Engineer: The target is nucleoside 2-deoxyribosyltransferase, with this sequence: MRAYIGIKFHPDDRNRHDIEQLSDLLTSCGFETICVRRDIEKWGVISLSPGELMRETFEIIRSCQLVVIELSEKGVGLGIESGYAFAHAIPVITIARDGSDISDTLRGISQAVYLYEKMADLREPFQHLEIREHS

The starting design is a 94-residue minibinder: DDYVNFTDDQLREVASNIYDYFFPGLGMRVIDIRRRERRGEKSVRLIFRDSRGNELELRLVYEDEQDLAFRIFVQLLKDADEYERSGGGRKLLR

The two are predicted to dock like this:
């Protein structure tokens, strides 16, 4: 089962550790993970035009059975990615650190919202997660 | 790269890129953007025009810039579906 990781882009990759931690956690729960920054852009080694990146991102999301959106930091790209997943009936799970501002829209389209203090807090909810076949 | 708050130029660019994805070759572009906040409610009016002079208007209420991007994208997907069902012309005007 493949999970798309949507997380705020930082050109200096200062959140690379968070991406790697989330990927390792989801893998330990039985998911194969894919992330645009890691797997398509190769941490900046590969540069795509905005249009090419958007087309690749959408193609990848269509190949996933789950979309995990990390909303501790908001971003326009996350709005687009979640909109695409929603429109294609791909289940969305929103995660964020405790105290994050999560819009009513993202709460409404997400199958679940998991708040955490440490990444490891997410293991139990993802281990018990049942993916709805059509959201 | 990622925008915290849209400028009008950035919103124009994002919306136009989304349209080029769904309607390649139409030459669709944003020609007017009007934002409004009243009694805590944020809204925007977007006017798009294609290369043939057909116009599309979107009016959206939103919470923040991320929600705005989500809503523009979802609305454009709905418009694309309607365009395909109608045989490609009449449903881009609202």
């Amino acid at each position: 089962m493949r999970a798309y990781i949507g997380i705020k882009f930082h050109p200096d990759d200062r959140n690379r550790h968070d991406i790697e931690q989330l990927s390792d956690l989801l893998t330990s729960c039985g998911f194969e993970t894919i992330c645009v920054r890691r797997d398509i852009e190769k941490w900046g080694v590969i540069s795509l035009s905005p249009g090419e990146l958007m087309r690749e991102t959408f193609e990848i999301i269509r190949s996933c059975q789950l979309v995990v959106i990390e909303l501790s930091e908001k971003g326009v790209g996350l709005g687009i990615e979640s909109g695409y997943a929603f429109a294609h009936a791909i289940p969305v799970i929103t995660i964020a650190r405790d105290g994050s501002d999560i819009s009513d829209t993202l709460r409404g389209i997400s199958q679940a919202v998991y708040l955490y203090e440490k990444m490891a807090d997410l293991r139990e909810p993802f281990q018990h997660l049942e993916i709805r076949e059509h959201s | 790269d990622d925008y915290v708050n849209f400028t009008d130029d950035q919103l124009r660019e994002v919306a136009s890129n989304i349209y080029d994805y769904f309607f390649p070759g139409l030459g669709m572009r944003v020609i007017d953007i009007r934002r409004r906040e009243r009694r805590g409610e944020k809204s925007v009016r977007l006017i798009f025009r294609d290369s043939r002079g057909n116009e599309l208007e979107l009016r959206l209420v939103y919470e923040d810039e991320q929600d705005l991007a989500f809503r523009i994208f979802v609305q454009l997907l709905k418009d694309a579906d309607e365009y395909e069902r109608s045989g490609g012309g009449r449903k881009l005007l609202r």

Analyst: All structures and binding effects discussed here are computed, not measured.

Engineer: The first step is Q66→E, in the binder's second helix. The glutamine lies against target K74, G75 and L78 and hydrogen-bonds to the G75 backbone. Could this replacement weaken the interaction?

Analyst: Yes, weaker binding is predicted, and the starting design remains our template. The variant has no reliable pose, but glutamate cannot donate a hydrogen bond as glutamine does, which may cost the backbone link.

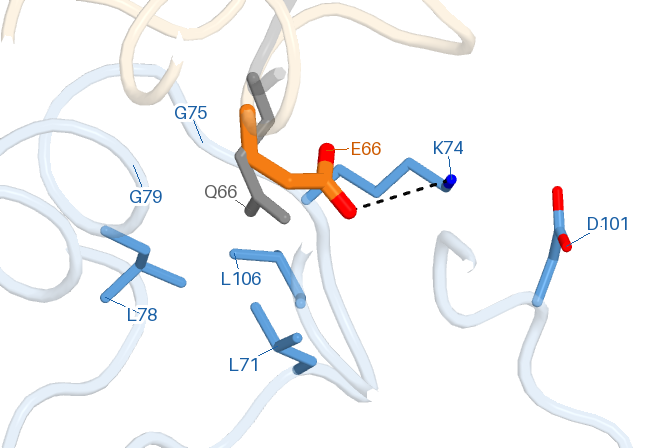
Q66→E near target K74, G75 and L78, with the old side chain gray, the new one orange and target residues blue. Throughout, dashed lines are the polar contacts of just the one model drawn; the discussion ignores those that don't recur across predictions.

Engineer: Binder loop residue E63 touches target S103 and D104 and hydrogen-bonds to the backbone of D104 and T105. Is E63→H likely to strengthen binding?

Analyst: No, it is expected to weaken it. Histidine's placement is uncertain; perhaps those backbone bonds matter more than relieving the charge repulsion with target D104.

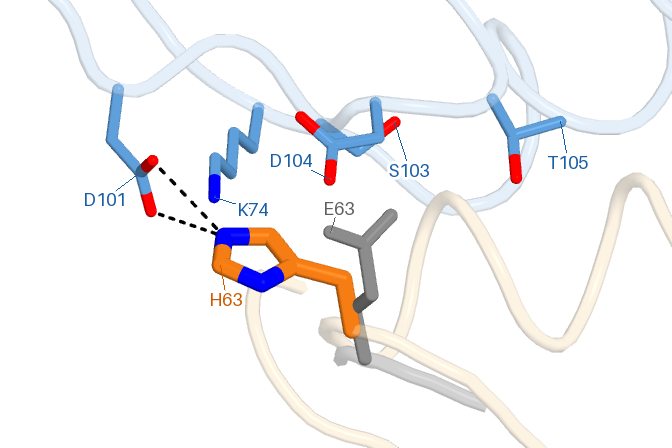
E63→H beside target S103, D104 and T105.

Engineer: In the binder's second helix, D67 hydrogen-bonds to target T105 and A69 touches target V76. Is the D67→E + A69→S variant predicted to bind more strongly?

Analyst: No, it appears weaker in the prediction, with no dependable geometry. A longer acid might miss its partner, or serine might suit valine poorly, but the two effects cannot be separated.

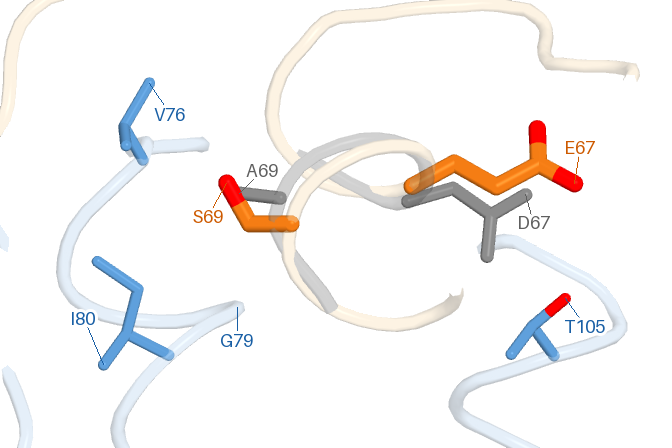
D67→E + A69→S near target V76, I80 and T105.

Engineer: Binder loop residue D64 forms a salt bridge with target K74, near target D101. Is D64→Y enhancing, neutral or detrimental for affinity?

Analyst: Detrimental, as modelled. The new contacts are unclear, but losing the attraction to lysine plausibly outweighs removing an acid from beside another acid.

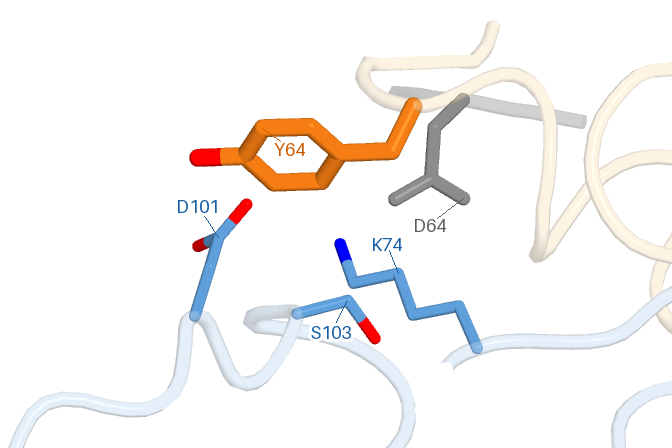
D64→Y overlaid on the template's pose, near target K74, D101 and S103.

Engineer: F70, in the binder's second helix, nestles among target G79, S82, G83, F86, T105 and I109. Would F70→L be a step backward?

Analyst: Yes, predicted binding worsens, and no trustworthy pose emerges. Glycines leave room on a helix surface, and leucine probably fills that space less fully than an aromatic ring.

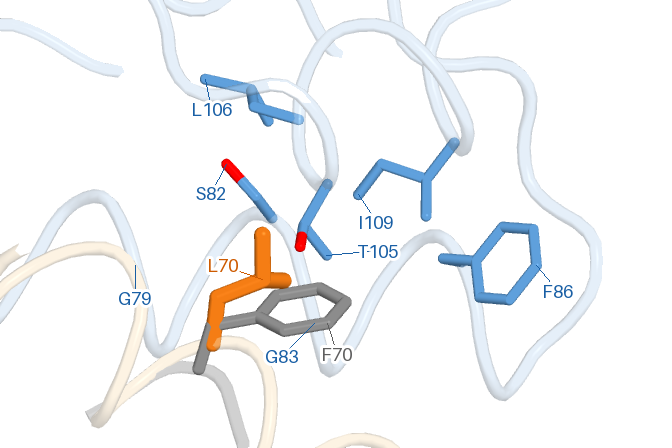
F70→L among target G79, G83, F86 and I109.

Engineer: Y21, in the binder's first helix, rests on target R55 and F58. Quick question: does Y21→M improve binding?

Analyst: No, it is computed to bind worse. Methionine cannot be placed with confidence, but a flat ring may suit arginine and phenylalanine better than a flexible chain does.

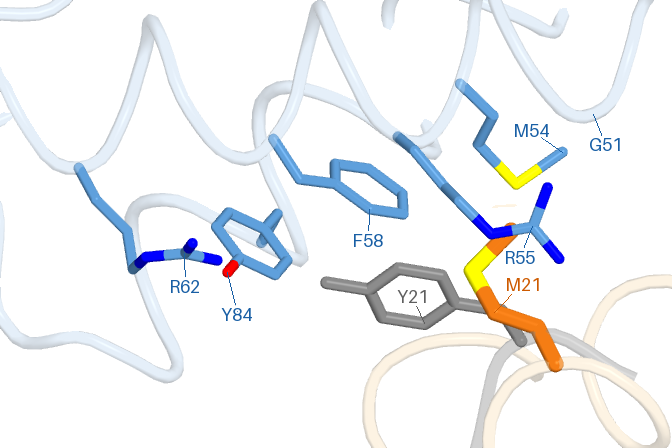
Y21→M near target M54, R55 and F58.

Engineer: Binder loop residue Y3 leans on target V76. Could Y3→M weaken the interaction?

Analyst: Yes, that is the prediction, so the template is still the starting design. The pose is unresolved, though tyrosine's broad ring may cover the valine better.

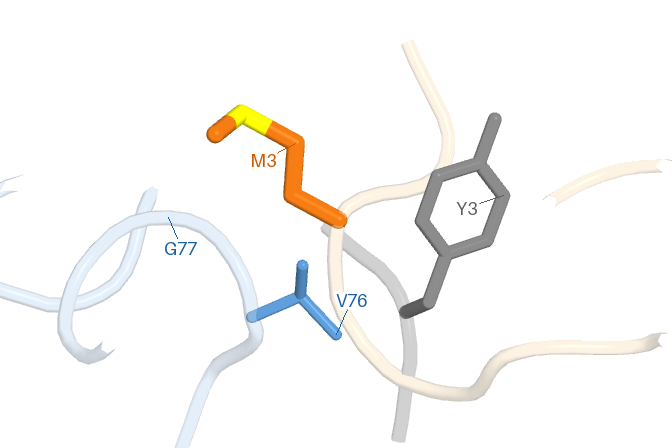
Y3→M overlaid on the template's pose, beside target V76 and G77.

Engineer: In the binder's second helix, E65 grazes target V76 and L77 touches target A87. Is E65→D + L77→K likely to strengthen binding?

Analyst: Yes, the predicted gain is large, and this becomes the template. Binder D65 still only brushes V76, while K77 reaches target H88 as well as A87. Binder Y21 gains target M54, and binder A69 takes over from F73 against target I80. Lysine's long stem and polar tip may suit this spot, but neither replacement can be credited alone.

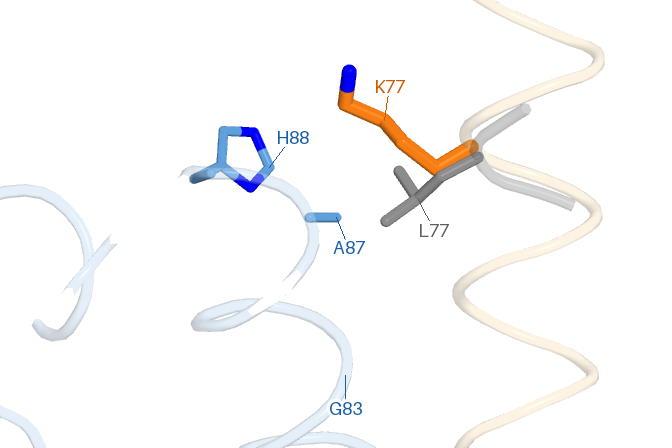
L77→K beside target G83, A87 and H88.

Engineer: Binder loop residue F6 also contacts target V76. Is the F6→L variant predicted to bind more strongly?

Analyst: Yes, it appears stronger in the model and becomes the template. Leucine keeps that contact and binder V14 joins it, while binder A69 and K77 lose target G79 and A87, respectively. A smaller hydrophobic group may settle more easily against the valine.

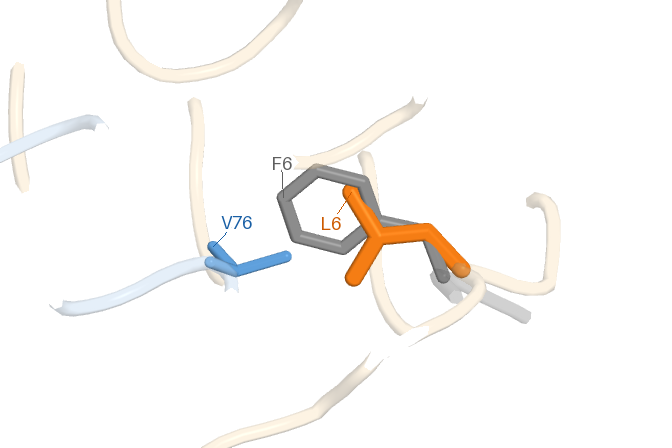
F6→L beside target V76.

Engineer: Binder Q66 still touches target K74, G75 and L78, with its bond to the G75 backbone. How would you classify Q66→Y?

Analyst: Strongly detrimental to predicted affinity, so it is dropped. Tyrosine contacts target L71, K74, G79, S103 and L106 and hydrogen-bonds to S103, but the G75 bond disappears. As with glutamate, the likely lesson is that this site favors glutamine's amide.

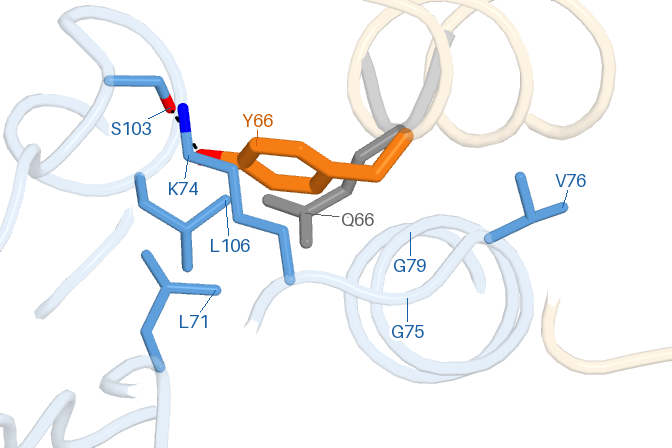
Q66→Y among target L71, K74, G75, S103 and L106.

Engineer: F73, in the binder's second helix, sits against target F58, G83 and Y84. Would F73→E be a step backward?

Analyst: No, predicted binding stands about still, and the template stays. Glutamate keeps the same neighbors. Binder N17 and I18 gain target M54, while binder Y21 trades that contact for a hydrogen bond to target R62. The ring seems dispensable, perhaps because these shifts compensate.

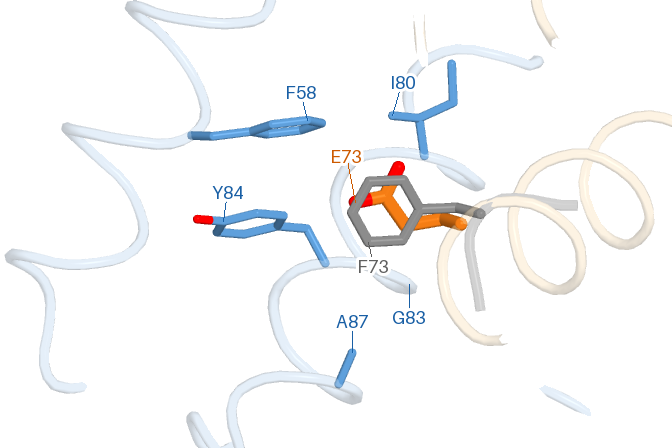
F73→E near target F58, G83 and Y84.

Engineer: D1, at the binder's tip, only skims target F9. Does D1→V make it bind better?

Analyst: No, computed binding stays about the same, so D1 remains. Valine finds no lasting contact, which probably leaves its hydrophobic surface unused.

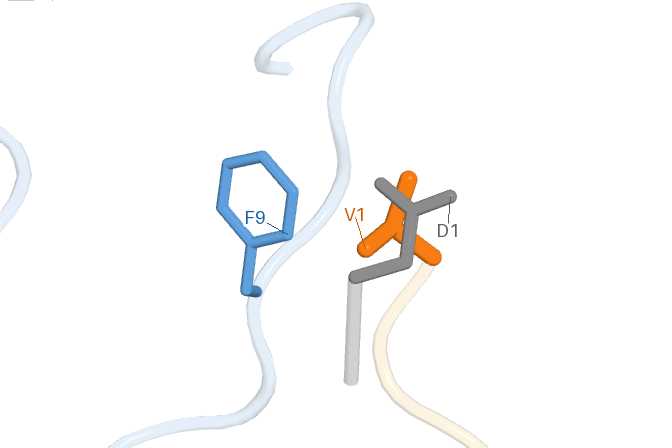
D1→V near target F9.

Engineer: Back to binder F73, against target F58, G83 and Y84. Could F73→V weaken the interaction?

Analyst: Unlikely; it is predicted to strengthen it, and valine enters the template. It exchanges target F58 for I80, and binder N17 and I18 again reach target M54. Binder Y3 gains contact with target V76 as V14 loses it, and binder D2 loses target G75 and a bond to the V76 backbone. Removing the ring may let the first helix settle closer, with valine suiting the nonpolar surroundings better than glutamate.

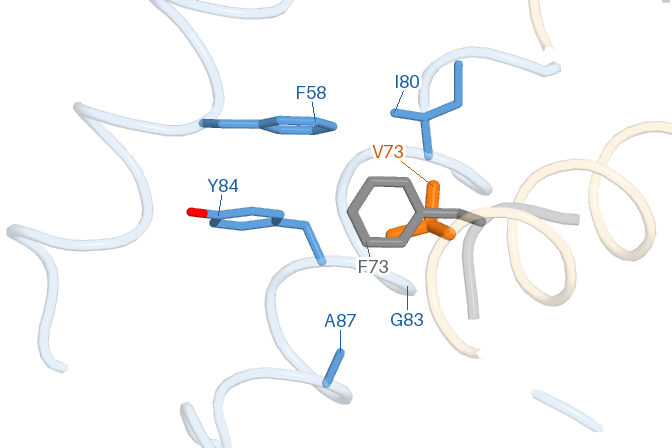
F73→V among target F58, I80, G83 and Y84.

Engineer: Binder D1 hardly reaches target F9, while binder Q66 touches target K74 and G75 and retains its backbone bond. Is D1→Y + Q66→Y likely to strengthen binding?

Analyst: No, weaker binding is expected, and the template holds. Binder Y1 meets target P50, M54 and I80. Binder Y66 meets target L71, L78, G79 and L106 and hydrogen-bonds to S82, while binder E63 loses target S103. The earlier result makes Q66→Y the suspect; the effect of D1→Y alone is unknown.

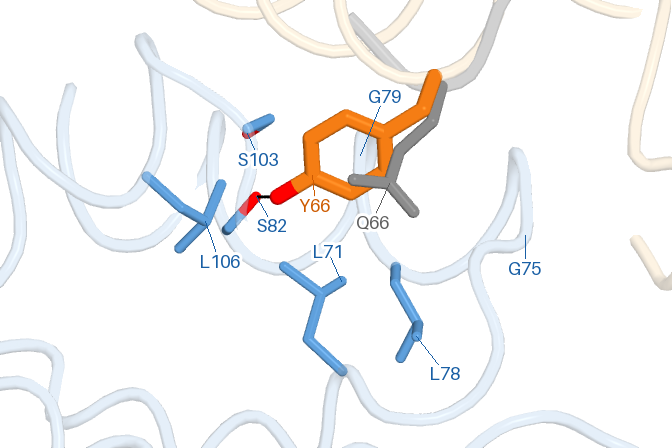
Q66→Y among target L71, L78, G79, S82 and L106.

Engineer: N17, in the binder's first helix, now touches target M54. Is the N17→V variant predicted to bind more strongly?

Analyst: No, its modelled binding is comparable, and it is not kept. Valine adds target P50, and binder D2 gains a bond to the target F9 backbone. However, binder Y3 loses its packing against target V76, and binder Y21 its hydrogen bond to target E59, so the changes may cancel.

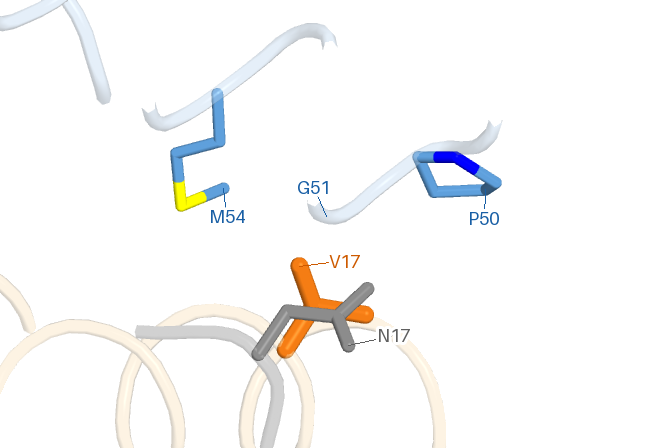
N17→V beside target P50, G51 and M54.

Engineer: From that same asparagine against target M54, is N17→L enhancing, neutral or detrimental?

Analyst: Neutral by prediction, so N17 stays. Leucine also touches target P50 and M54, with the same losses at binder Y3 and Y21. Extra hydrophobic contact here seems to bring no net benefit.

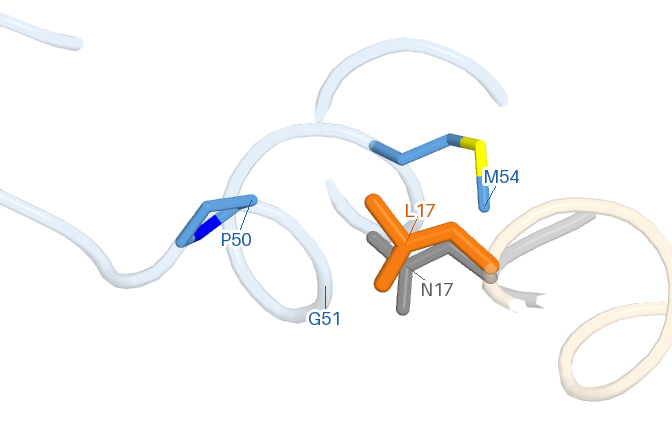
N17→L beside target P50, G51 and M54.

Engineer: Binder loop residue R52 has no persistent contact with the target. Would R52→D be a step backward?

Analyst: No, predicted affinity is about level, and the template is unchanged. Aspartate makes no stable contact either, probably explaining why the charge reversal matters little.

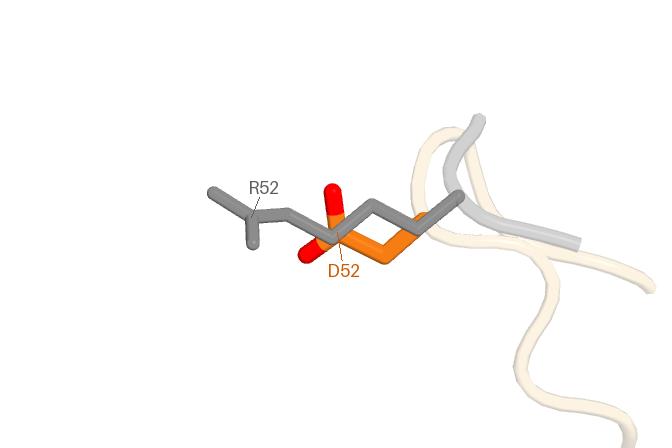
R52→D, with no target residue close enough to show.

Engineer: Which design ranks best overall?

Analyst: The one carrying F6→L + E65→D + F73→V + L77→K. It has a confidently modelled interface and is predicted to bind far better than the start: DDYVNLTDDQLREVASNIYDYFFPGLGMRVIDIRRRERRGEKSVRLIFRDSRGNELELRLVYEDDQDLAFRIVVQLKKDADEYERSGGGRKLLR

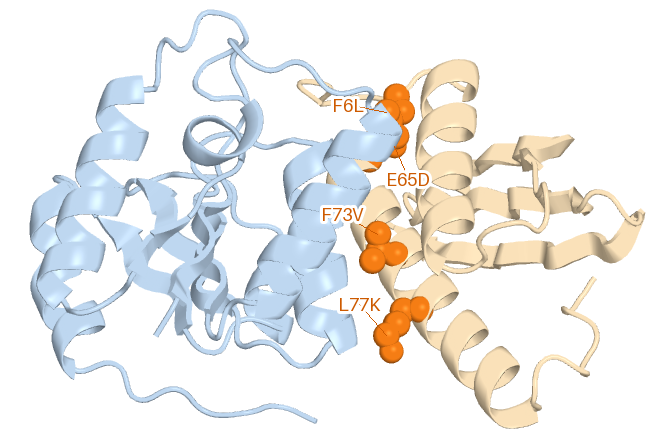
The final complex, with the target pale blue, the binder pale orange and side chains that differ from the start as orange spheres.

Engineer: What does this target want from a binder?

Analyst: The predictions favor aromatic rings at binder position 70, over target G79, G83 and F86, and at position 21, against target R55 and F58. Around target V76, they favor binder Y3 and L6. The preferred polar contacts are specific: binder Q66 to the target G75 backbone, binder E63 to the target D104 and T105 backbone, and binder D64 to target K74.

A small hydrophobic residue does best at binder position 73. K77, beside target A87 and H88, is favored together with D65. The predictions argue against tyrosine or glutamate at 66, against giving up the loop acids at 63 and 64, and against D67→E + A69→S. The single replacements at binder positions 1, 17 and 52 offer little.